The target is a PNPLA domain-containing protein from Clupeocephala.

Target sequence: MVVRDWNVSFAGCGFMAVYYVGVSCCLMERARGLLDNAAKISGASSGAITGAVIACRIPFGRYWFRSSRVIRVFNLKPTGHLDLFVRDFLHRELPEDAHLLASGKLCVSLTRLTDGENVIASQFDSKEELIQVRGTILNRYVDGALSDNLPYCKLKNTITVSPFAGESDICPKEGPYFYQEVRYFNVSINVNRNNLCRVSRIFLPPRPELCQSGYRDALQFLLENGNFGRRETIFL

Starting minibinder: DDDDDDDFDEDELFKLLEKMIKLAKNSSPDDFVKALAKYVKSHGNYASYGVAFPGLLLYFVLNNFNDDDIKSLFIQFFKKI

Every structure and change in binding described here is a computed prediction, and none has been measured.

## Design 1

What do E10Q and F14Y do in the binder's helix 1? The predicted effect is strongly negative against the starting design, our reference. E10 forms a salt bridge with the target's R193, and F14 rests against target residues R193, L196 and C197. Lost charge or an added hydroxyl could be responsible, but the variant cannot be placed reliably.

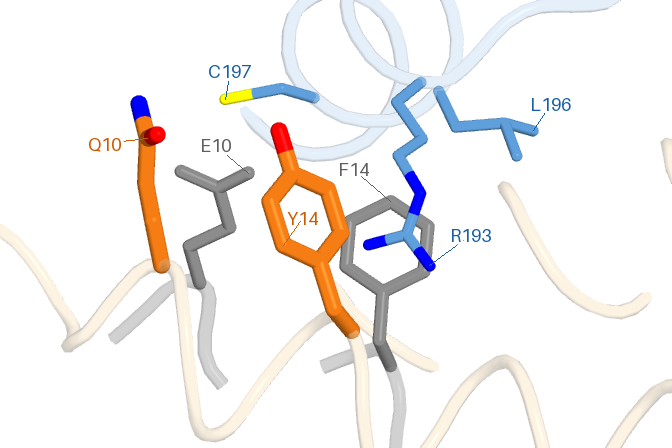
E10Q and F14Y, with old side chains gray, new ones orange, and target residues R193, L196 and C197 blue. These views use one predicted model apiece and draw its polar contacts as dashes; the description keeps to bonds found in a majority of the models.

## Design 2

What about F8H, in the opening loop, with E10R? This pair has a large negative predicted effect. F8 lies across the target's C197, S200, R201 and L204. Histidine is less hydrophobic, and arginine may repel the target's R193, although the new arrangement is uncertain.

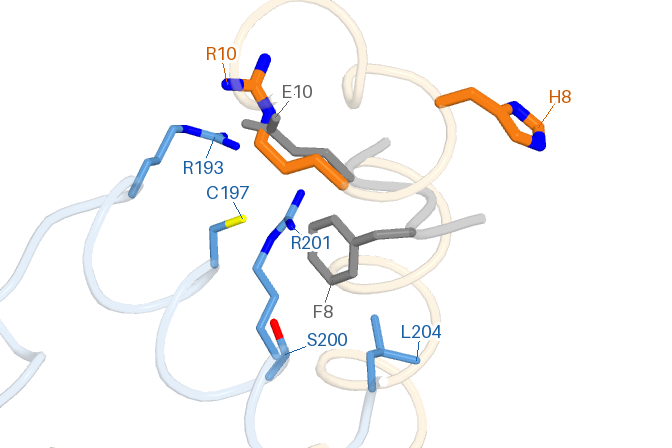
F8H and E10R near target residues R193, C197, S200, R201 and L204.

## Design 3

How do L58A in helix 3 and K71I in helix 4 fare? The prediction is sharply negative. L58 touches the target's L196, while K71 meets its F185 and hydrogen bonds to its G116 backbone. No dependable pose emerges, but alanine has less reach and isoleucine's side chain cannot form that bond.

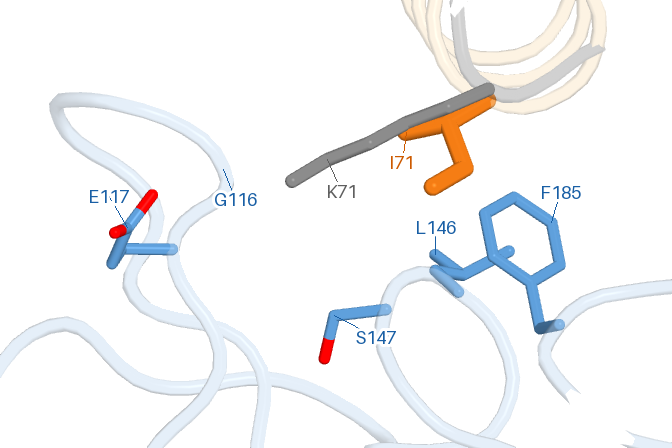
K71I laid onto the reference pose, near target residues G116 and F185.

## Design 4

Suppose we combine L57V in helix 3 with F78R in helix 4? The predicted effect is heavily negative. L57 sits against the target's V199, and F78 against its L146. Shortening one side chain and charging the other plausibly spoils these hydrophobic contacts, though the new pose is unresolved.

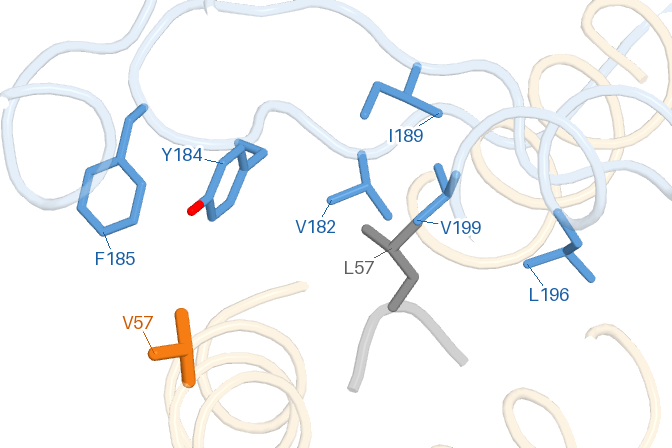
L57V laid onto the reference pose, near target residues V182, L196 and V199.

## Design 5

What follows from L17K in helix 1 and G50Y in helix 3? A large negative effect is predicted. L17 grazes the target's L196, and the G50 backbone hydrogen bonds to its S200. The variant's placement is doubtful, but tyrosine may crowd that close approach, and lysine brings charge toward a hydrophobic surface.

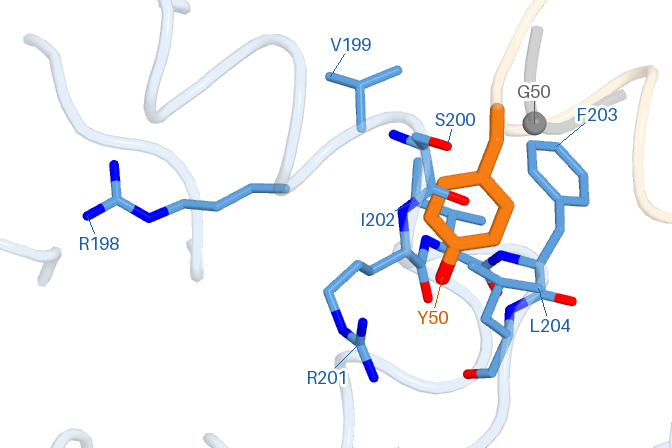
G50Y laid onto the reference pose, near target residues V199, S200 and F203.

## Design 6

How does helix 4 respond to F74Y and F78S? The predicted effect is very negative. F74 lies against the target's Y184 and F185, whereas Y74 meets its L146, a contact that position 78 gives up. The binder shifts, and the distant E10 loses its salt bridge, suggesting that helix 4 helps set the whole pose.

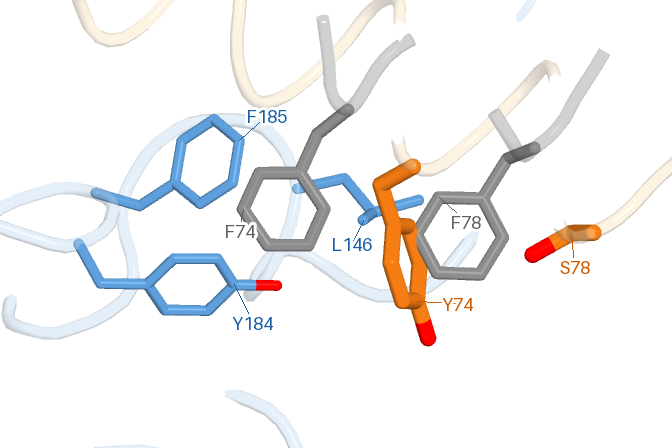
F74Y and F78S with target residues L146, Y184 and F185.

## Design 7

What comes of the loop mutations D1S and D68N? The predicted effect is positive, and this design becomes the reference. Neither position holds a steady target contact before or after, so local contacts do not explain the gain. Elsewhere, the binder's D6 gains a salt bridge to the target's R207, which may contribute.

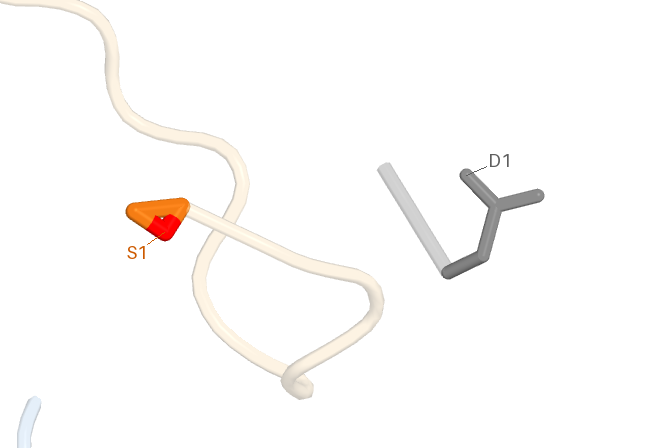
D1S, with the old binder laid onto the new pose and no target residue close enough to draw.

## Design 8

What happens with Y46G and P54M in helix 3? The prediction is strongly negative. Y46 contacts the target's T79 and F203, and P54 nestles against its L196, V199 and S200. Glycine removes the ring, and methionine may fit poorly where compact proline sits, but there is no trustworthy pose to check.

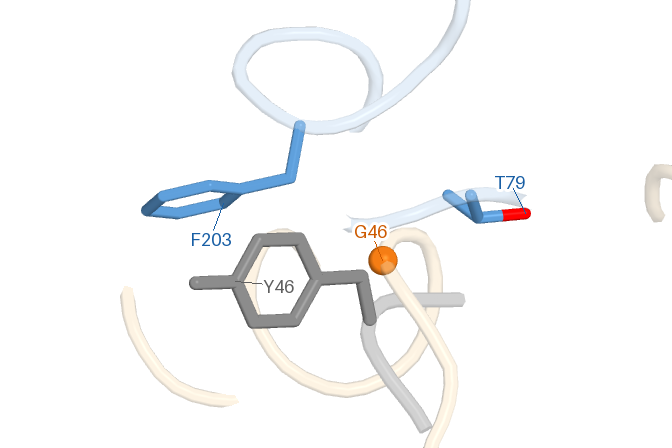
Y46G with target residues T79 and F203.

## Design 9

And if helix 1 takes E10M and D11I? The computed effect is large and negative. Both acids pair with the target's R193, which neither hydrophobic replacement can do. M10 keeps only the target's C197, I11 has no lasting contact, and the binder shifts, pulling F8 off much of its site.

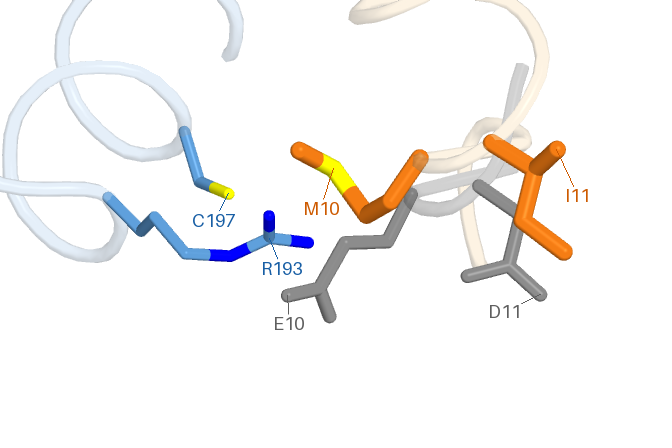
E10M and D11I with target residues R193 and C197.

## Design 10

Where does Y49K with P54M lead? It leads to a strongly negative predicted effect. Y49, in helix 3, leans on the target's F203, an aromatic pairing that lysine cannot reproduce. The new contacts are uncertain, and since design 8 shares P54M, losing proline could explain both results.

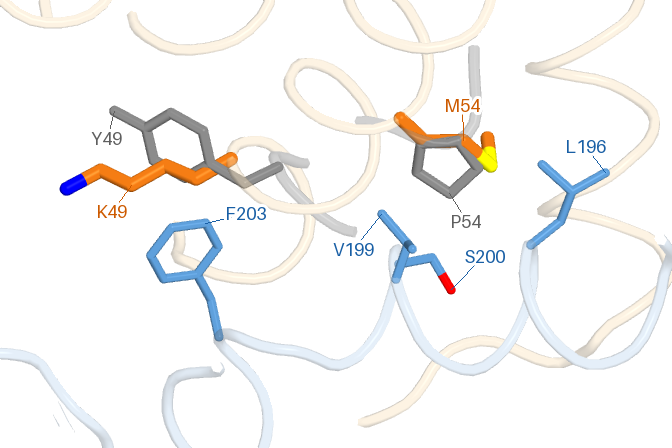
Y49K and P54M with target residues L196, V199, S200 and F203.

## Design 11

What if F14Y adds a hydroxyl while Y49F removes one? The predicted effect is steeply negative. F49 still meets the target's F203, but Y14 leaves its L196 and hydrogen bonds to its R193. The pose shifts and E10 loses its salt bridge, so the new bond may come at the expense of better contacts.

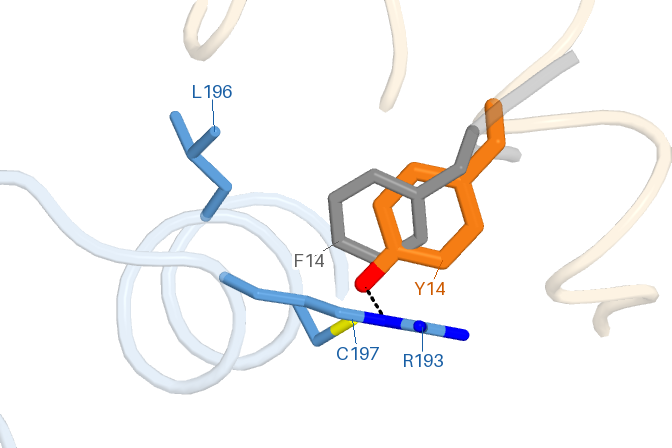
F14Y with target residues R193, L196 and C197.

## Design 12

How do the smaller side chains of F8S and L58V compare? Their predicted effect is very negative. V58 still reaches the target's L196, whereas S8 retains none of the ring's contacts, and E10 loses its salt bridge. That points toward F8S, though neither mutation is tested alone.

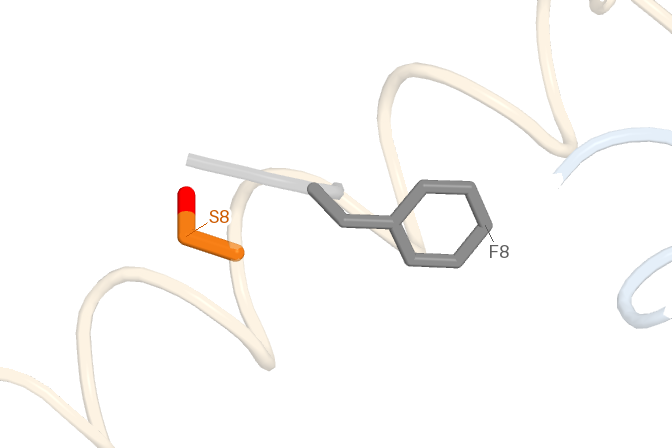
F8S, with the old binder laid onto the new pose and no target residue close enough to draw.

## Design 13

What do the larger rings of L13W and L17F bring to helix 1? A large negative effect is predicted. W13 keeps the target's C197 and S200, adding L196 and a hydrogen bond to S200, while F17 meets L196 more fully. Yet the binder's F8 and E10 lose contacts, perhaps displaced by the extra bulk.

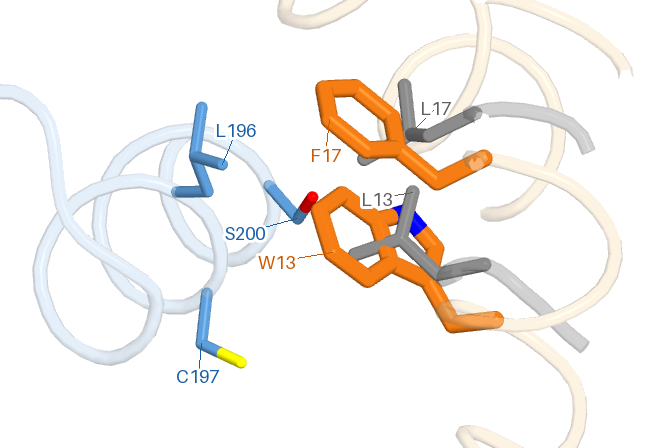
L13W and L17F with target residues L196, C197 and S200.

## Design 14

How does helix 3 take F53N and L58S? The prediction is heavily negative. F53 rests on the target's F203 and L58 on its L196. Smaller polar side chains probably cover this hydrophobic surface poorly, although the variant has no reliable placement.

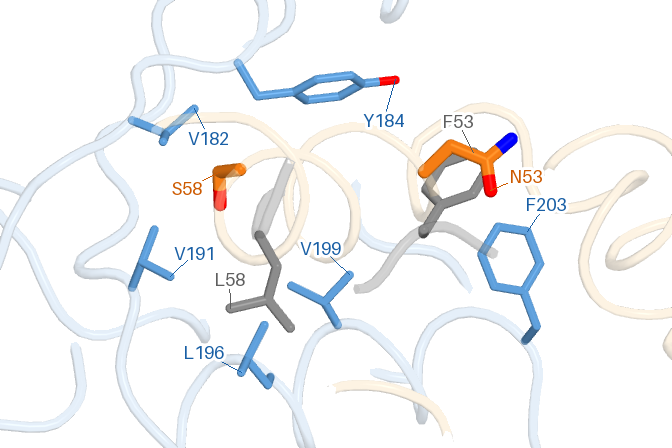
F53N and L58S laid onto the reference pose, near target residues L196, V199 and F203.

## Design 15

What about D11E in helix 1 with A47L in helix 3? The predicted effect is strongly negative. E11 preserves the salt bridge to the target's R193, and L47 brushes its L204, where alanine has no steady contact. The binder's E10, F60 and V61 lose some packing, so the added length may disturb the wider fit.

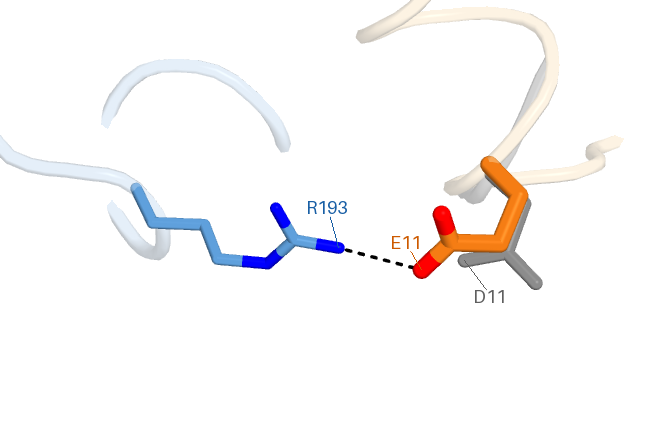
D11E with target residue R193.

## Design 16

What results from I21V in helix 1 and L57I in helix 3? The predicted effect is strongly positive, and both mutations join the reference. Position 21 has no steady target contact either way. I57 keeps the target's L196 and V199 and trades its V182 for V191.

Elsewhere, the binder's Y46 exchanges the target's T79 for F15. Its N68 gains a hydrogen bond to the target's E181 and a backbone pairing with R183. Isoleucine, which branches nearer the backbone, may seat helix 3 better, but I21V could also contribute.

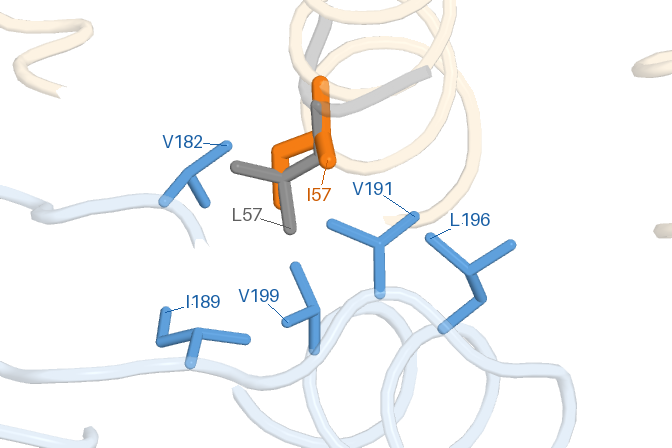
L57I with target residues V182, I189, V191, L196 and V199.

## Design 17

How do F53Y in helix 3 and K71R in helix 4 compare with this reference? Their predicted effect is sharply negative. F53 sits among the target's Y184, V199 and F203, and K71 lies along its F185. A hydroxyl or a broader charged group may not fit, though the new pose is too uncertain to tell.

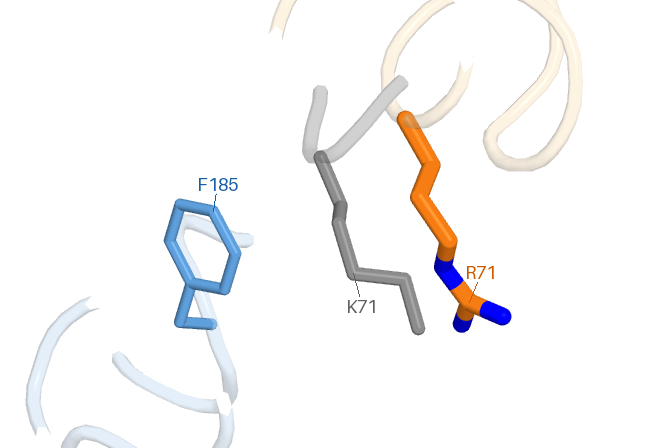
K71R laid onto the reference pose, beside target residue F185.

## What the target wants

The best design is design 16, which carries D1S, I21V, L57I and D68N and is predicted to bind far better than the start.

Final sequence: SDDDDDDFDEDELFKLLEKMVKLAKNSSPDDFVKALAKYVKSHGNYASYGVAFPGLILYFVLNNFNDNDIKSLFIQFFKKI

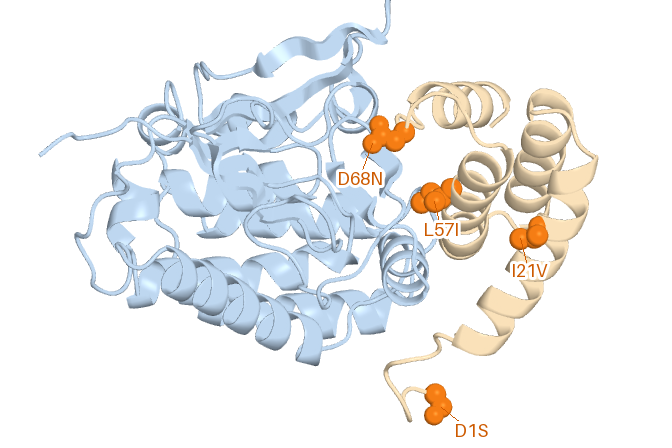
The final complex, with the target pale blue, the binder pale orange and the mutated side chains as orange spheres.

The predictions favor a closely fitted hydrophobic face against the target's helical stretch from R193 to F203. The binder supplies aromatic rings at 8, 14, 46, 49 and 53, aliphatic side chains at 13, 57 and 58, and compact G50 and P54. At 57, isoleucine appears in the best design.

Around that face, they favor acids at binder positions 10 and 11 for the target's R193, and at 6 for its R201 and R207. The binder's F60, V61, I70, K71 and F74 cover the target's Q180 to F185 segment, where neutral N68 adds hydrogen bonds, and F78 covers the target's L146.

The predictions disfavor removing the acids facing R193, making hydrophobic contacts smaller or more polar, and adding bulk at binder positions 13, 17, 47, 50 or 54. Because every mutation comes paired with another, each single-position preference remains an inference.